# Nanobody against an AlpA family regulator: interface notes

The target is an AlpA family phage regulatory protein from Chromobacterium violaceum; the sequence used here may be one domain of it. Proteins of this family are small DNA-binding regulators. The binder is a nanobody, a single antibody domain that reaches its target mainly through three loops, CDR1, CDR2 and CDR3. Numbering is sequential along each chain, so it does not follow antibody schemes.

Target sequence: MPPHVITLPETGYIRQPLLVGEAKSGKPGILPFSVSTLWRRVRAGTFPAPIKLSDRVTAWKAEDIREWLDSQNRAA

Starting nanobody sequence: DVQLVESGGGLVQPGGSLRLSCAASESIFSTDIFAWYRQGPGEQRELVAVIPTEEYLIYADSVKGRFTISRDNAKNMVYLLMSNLRPEDTAVYYCNRILGGPWGQGTQVTVSS

## The site and the starting interface

The site combines three surfaces of the target: the edge strand H4 to L8, the loop G26 to F33, and the helix that carries W68, L69, D70 and Q72. In the starting design, CDR2 lies along the strand. The nanobody's E55, L57 and Y59 make backbone-to-backbone hydrogen bonds there, while P52 and Y56 reach the loop around the target's P28. CDR3 covers the far end, where I98 and L99 sit among nonpolar residues of the loop and helix.

Both the structures and the rise or fall of each design are calculated predictions; nothing here has been measured in the laboratory. Each trial is compared with the incumbent, the best design so far, which at first is the starting design.

## CDR1 edge, CDR2 strand and CDR3 turn

Trial 1 is the substitution T to S at position 31, in CDR1. It is predicted to be harmless, neither helping nor hurting, and the incumbent stays. Neither the threonine nor the serine has a lasting contact with the target. The two are also chemically close, since serine keeps the hydroxyl and drops only a methyl group, so a flat result is unsurprising.

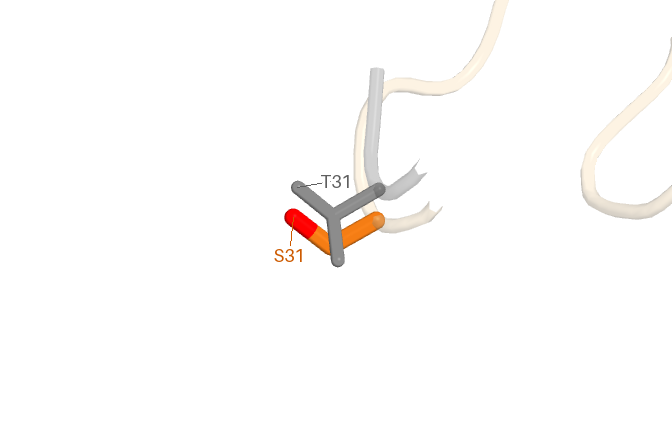
T to S at position 31, with the old side chain in gray and the new one in orange; no target residue, which would be blue, is close enough to be drawn. The close-ups each come from a single predicted structure, whose polar contacts are dashed; the description keeps to bonds found in a majority of the models.

Trial 2 is L to F at position 57, in CDR2. The substitution underperforms in silico, and the incumbent is kept. L57 rests its side chain against the target's P3, while its backbone bonds to the target's H4 and I6. The model does not place the phenylalanine reliably. Its larger ring may simply be too bulky for the space beside P3.

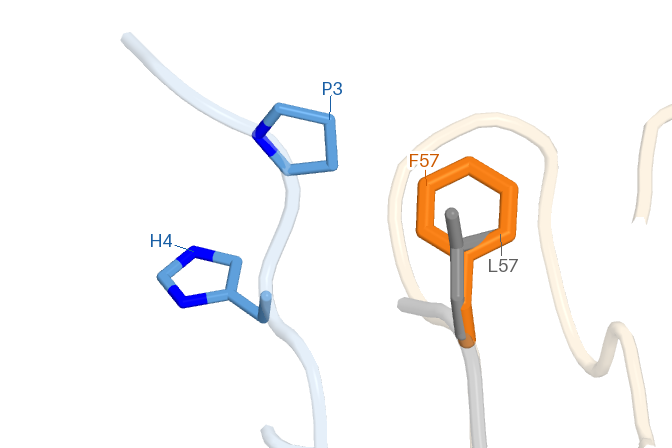
L to F at position 57, beside the target's P3 and H4.

Trial 3 is G to N at position 101, in CDR3. Computed binding goes down sharply, so the glycine remains. G101 only grazes the target's N73 and R74, and the asparagine has no dependable modelled position. Lost contact cannot account for so large a drop. Glycine has no side chain, so the likelier problem is that the loop has little room for one here.

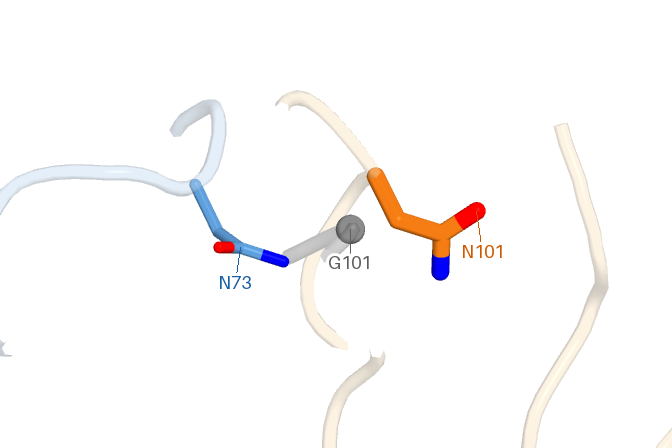
G to N at position 101, near the target's N73.

Trial 4 is V to F at position 50, at the start of CDR2. The modelled interface deteriorates, and the incumbent is unchanged. V50 sits against the target's I30, a small nonpolar contact. Phenylalanine is also nonpolar, so size is the more probable objection, although its placement is too uncertain to show a clash.

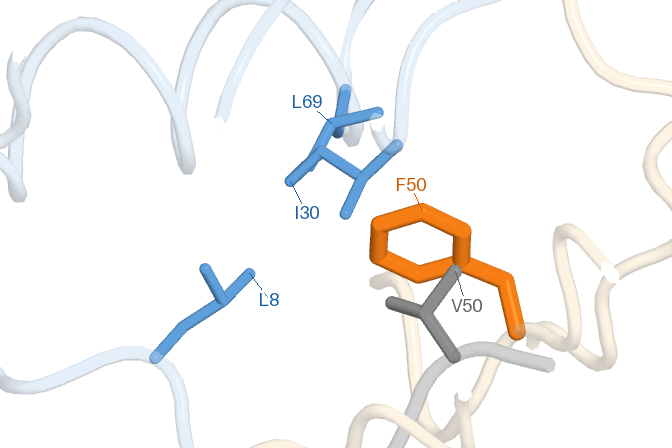
V to F at position 50, with the target's L8, I30 and L69.

## CDR3 on the helix, CDR2 on the loop

Trial 5 is L to V at position 99, in CDR3. It is predicted to diminish binding severely, and the leucine stays. L99 reaches four target residues: P32 and F33 on the loop, W68 and Q72 on the helix. Valine is nonpolar too but shorter, and probably fills this space less well. The model gives no firm position for it.

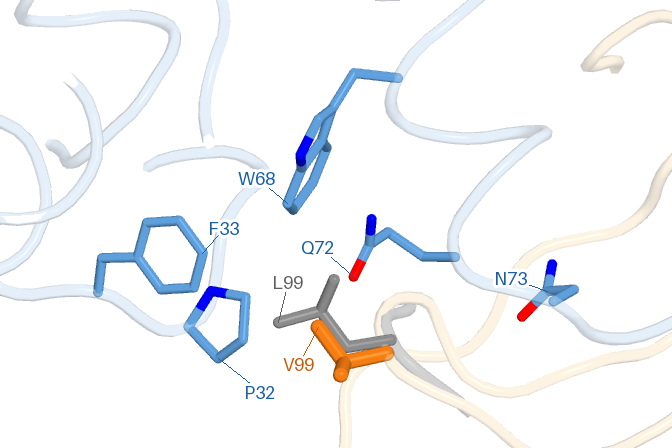
L to V at position 99, among the target's P32, F33, W68, Q72 and N73.

Trial 6 is Y to D at position 56, in CDR2. This one is predicted to be very harmful, and it is not carried forward. Y56 lies across the target's H4, K27 and P28. Aspartate could in principle attract the positive K27, but it is small and has no ring to cover the other two residues, which may matter more. Where it settles is unclear.

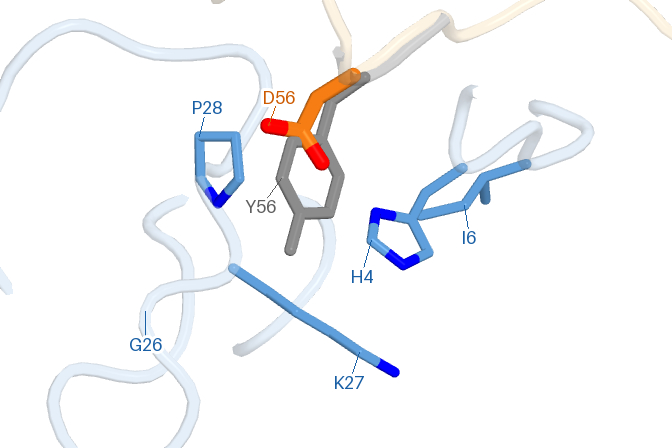
Y to D at position 56, near the target's H4, I6, G26, K27 and P28.

Trial 7 is I to M at position 98, in CDR3. The modelled interface deteriorates greatly, leaving the incumbent in place. I98 touches the target's L31 and L69. Methionine is nonpolar and of similar bulk, so the size of the loss is striking. Its more flexible, unbranched chain may fit less snugly, but the uncertain pose leaves this open.

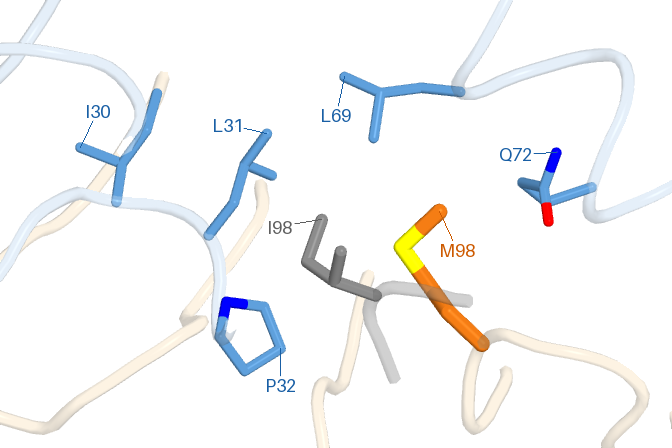
I to M at position 98, with the target's I30, L31, P32, L69 and Q72.

Trial 8 is P to S at position 52, in CDR2. It underperforms in silico by a wide margin, and the proline is retained. P52 meets the target's P28, one nonpolar ring against another. Serine is smaller and polar, so it offers little to that contact, and the model does not settle on a position for it.

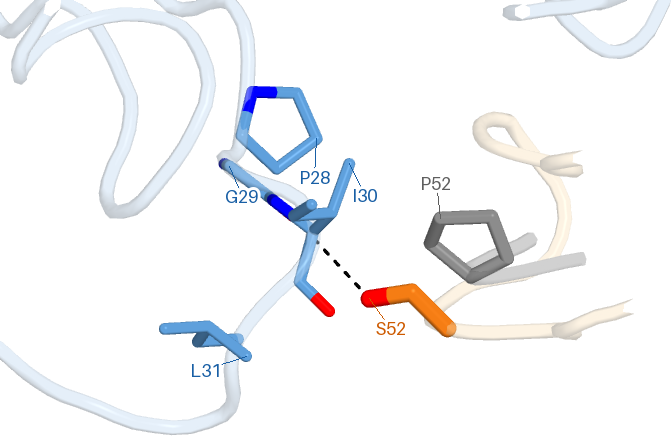
P to S at position 52, facing the target's P28, G29, I30 and L31.

## CDR2 on the strand end, CDR3 around W68

Trial 9 is L to K at position 57, where phenylalanine was tried earlier. Predicted binding drops steeply, and the incumbent holds. The leucine's side chain contact is with the target's P3, which has no charge to pair with a lysine. Placing a charged group there probably costs more than it returns, though the lysine's pose is not trustworthy.

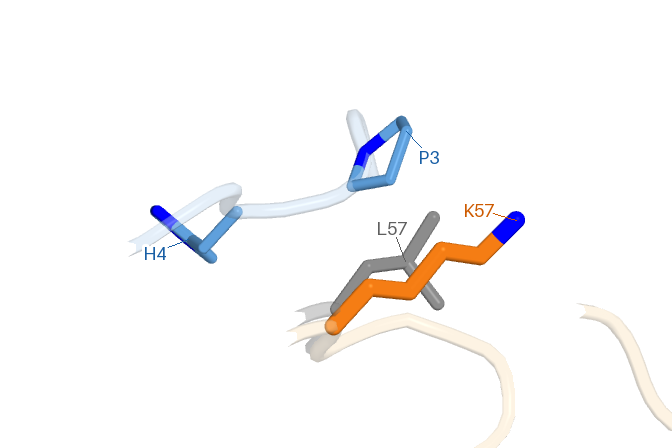
L to K at position 57, beside the target's P3 and H4.

Trial 10 is L to W at position 99, the opposite change in size from valine. It is predicted to be severely harmful, so leucine stays here as well. The pocket is lined by the target's P32, F33, W68 and Q72, and the tryptophan has no settled place in it. Since both a smaller and a much larger nonpolar residue fail in the model, a close match in size is the simplest reading.

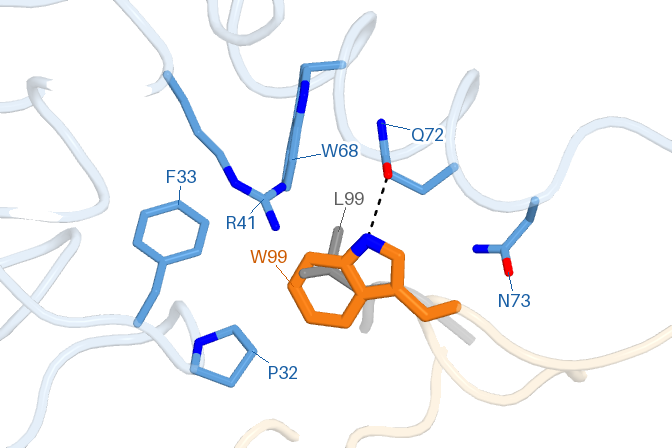
L to W at position 99, among the target's P32, F33, R41, W68, Q72 and N73.

Trial 11 is Y to L at position 56. Computed binding goes down by a large amount, and the tyrosine remains. Leucine can still offer a nonpolar surface to the target's H4, K27 and P28, but it lacks the flat ring and the hydroxyl. Nonpolar character alone therefore seems insufficient, even if the model cannot show how leucine sits.

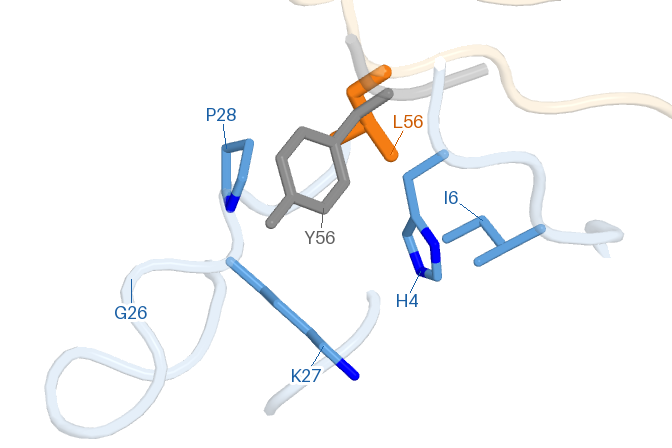
Y to L at position 56, near the target's H4, I6, G26, K27 and P28.

Trial 12 is P to D at position 52. The substitution is predicted to weaken binding heavily, and it is dropped. As with serine, a polar residue replaces the ring that meets the target's P28, this time with a negative charge as well. A charge beside a proline gains no obvious partner. The aspartate's own position is unresolved.

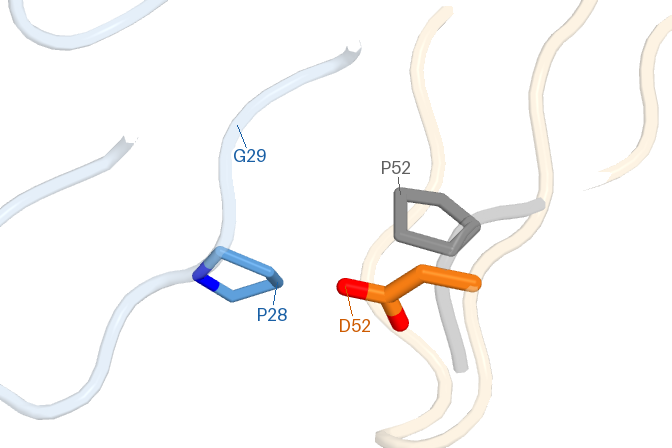
P to D at position 52, with the variant laid onto the earlier design's pose, near the target's P28 and G29.

Trial 13 is L to T at position 57. Again the modelled interface deteriorates strongly, and the incumbent is untouched. Threonine is smaller than leucine and partly polar, so it likely makes a poorer partner for the target's P3. Its placement is too uncertain to say whether the backbone bonds to H4 and I6 survive.

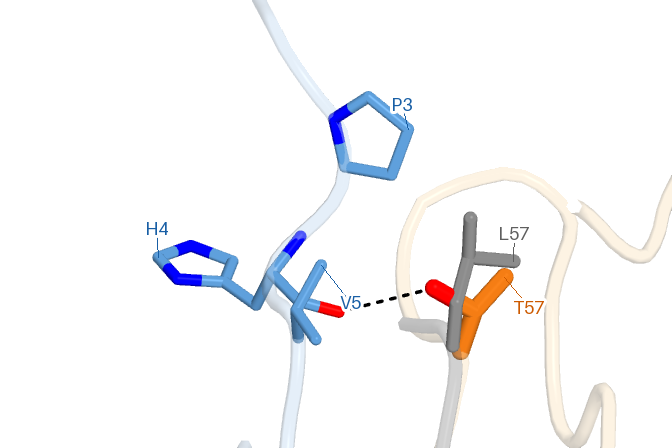
L to T at position 57, with the target's P3, H4 and V5.

## CDR2 tip and the end of CDR1

Trial 14 is E to D at position 55, in CDR2. The substitution outperforms the incumbent in silico and becomes the new one, so D55 is carried forward. The charge is unchanged and the side chain is one carbon shorter. The backbone bond to the target's H4 is present before and after. Elsewhere, the nanobody's D61 moves from the target's T7 to E10, gaining a backbone hydrogen bond but also a nearby like charge. These mixed shifts do not clearly explain the gain.

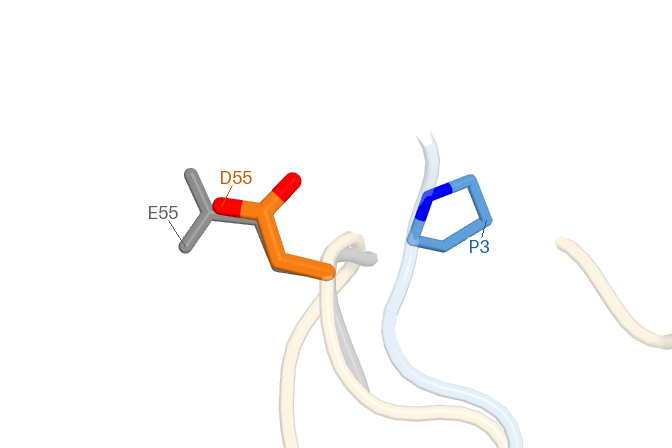
E to D at position 55, near the target's P3.

Trial 15 is Y to R at position 56, made on the design with D55. It is predicted to be very harmful, and the incumbent keeps its tyrosine. Arginine is long enough to reach far, but it brings a positive charge close to the target's K27 and has no aromatic ring. Either could contribute to the loss; the arginine's modelled position is too vague to decide.

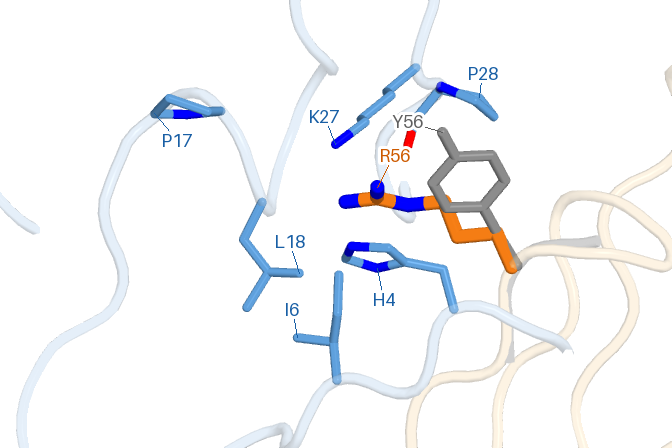
Y to R at position 56, near the target's H4, I6, P17, L18, K27 and P28.

Trial 16 is F to L at position 34, in CDR1. It is predicted to boost binding, and L34 joins D55 in the new incumbent. Neither the phenylalanine nor the leucine has a steady contact with the target, so any effect must be indirect. The one recorded gain is that the nanobody's Y56 now also touches the target's I6. A smaller residue at position 34 may let the neighbouring loops settle differently, but the contacts do not prove it.

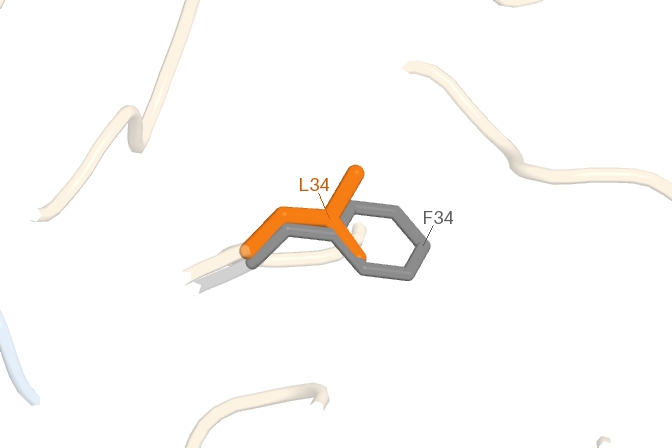
F to L at position 34; no target residue is close enough to be drawn.

## The final design

The overall best is the design from trial 16, which differs from the start by E to D at position 55 and F to L at position 34. Together they give a large predicted improvement over the starting design, and the modelled interface is held with moderate confidence. The CDR2 contacts along the strand persist. The starting salt bridge between the nanobody's R45 and the target's D70 is no longer listed, so the gain does not depend on it.

Final nanobody sequence: DVQLVESGGGLVQPGGSLRLSCAASESIFSTDILAWYRQGPGEQRELVAVIPTEDYLIYADSVKGRFTISRDNAKNMVYLLMSNLRPEDTAVYYCNRILGGPWGQGTQVTVSS

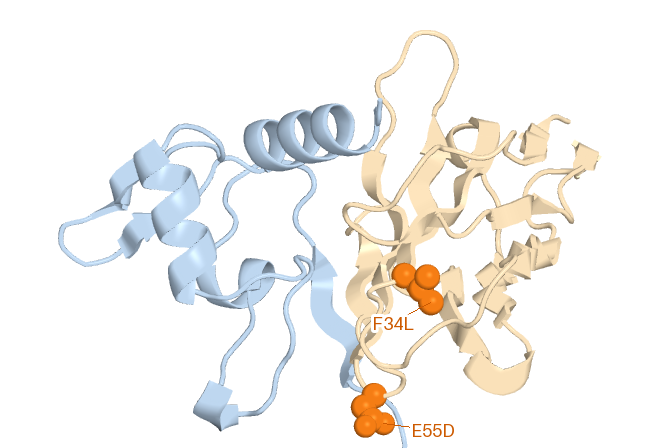
The whole final complex, with the target in pale blue, the nanobody in pale orange, and the side chains that differ from the start as orange spheres.

## What this target wants from a binder

The predictions favor a CDR2 that runs along the target's strand and closes over its P28 loop. Position 56 should stay tyrosine: aspartate, leucine and arginine all fail there in the model, and what they share is the lack of an aromatic ring. Other aromatic residues are untested. Position 52 favors proline against the target's P28, and polar replacements are best avoided. Position 57 favors leucine, a mid-sized nonpolar residue beside P3; the larger phenylalanine costs less than lysine or threonine, but still costs.

In CDR3, position 99 favors leucine among P32, W68 and Q72, with valine and tryptophan both strongly disfavored. Isoleucine at 98, glycine at 101 and valine at 50 are also preferred, each on the evidence of a single alternative.

Two gains come from quieter places. Aspartate at 55 keeps the negative charge on a shorter side chain, and leucine at 34 acts without touching the target, so residues behind the interface deserve attention too. The reasons for both remain uncertain. Other contact positions, such as the nanobody's I58 and Y59 on the strand, are never varied, so their importance is only suggested by the model. The nanobody's E46 and D61 both lie near the target's E10, a like-charge pairing that general chemistry counts as unfavorable and that no trial tests directly.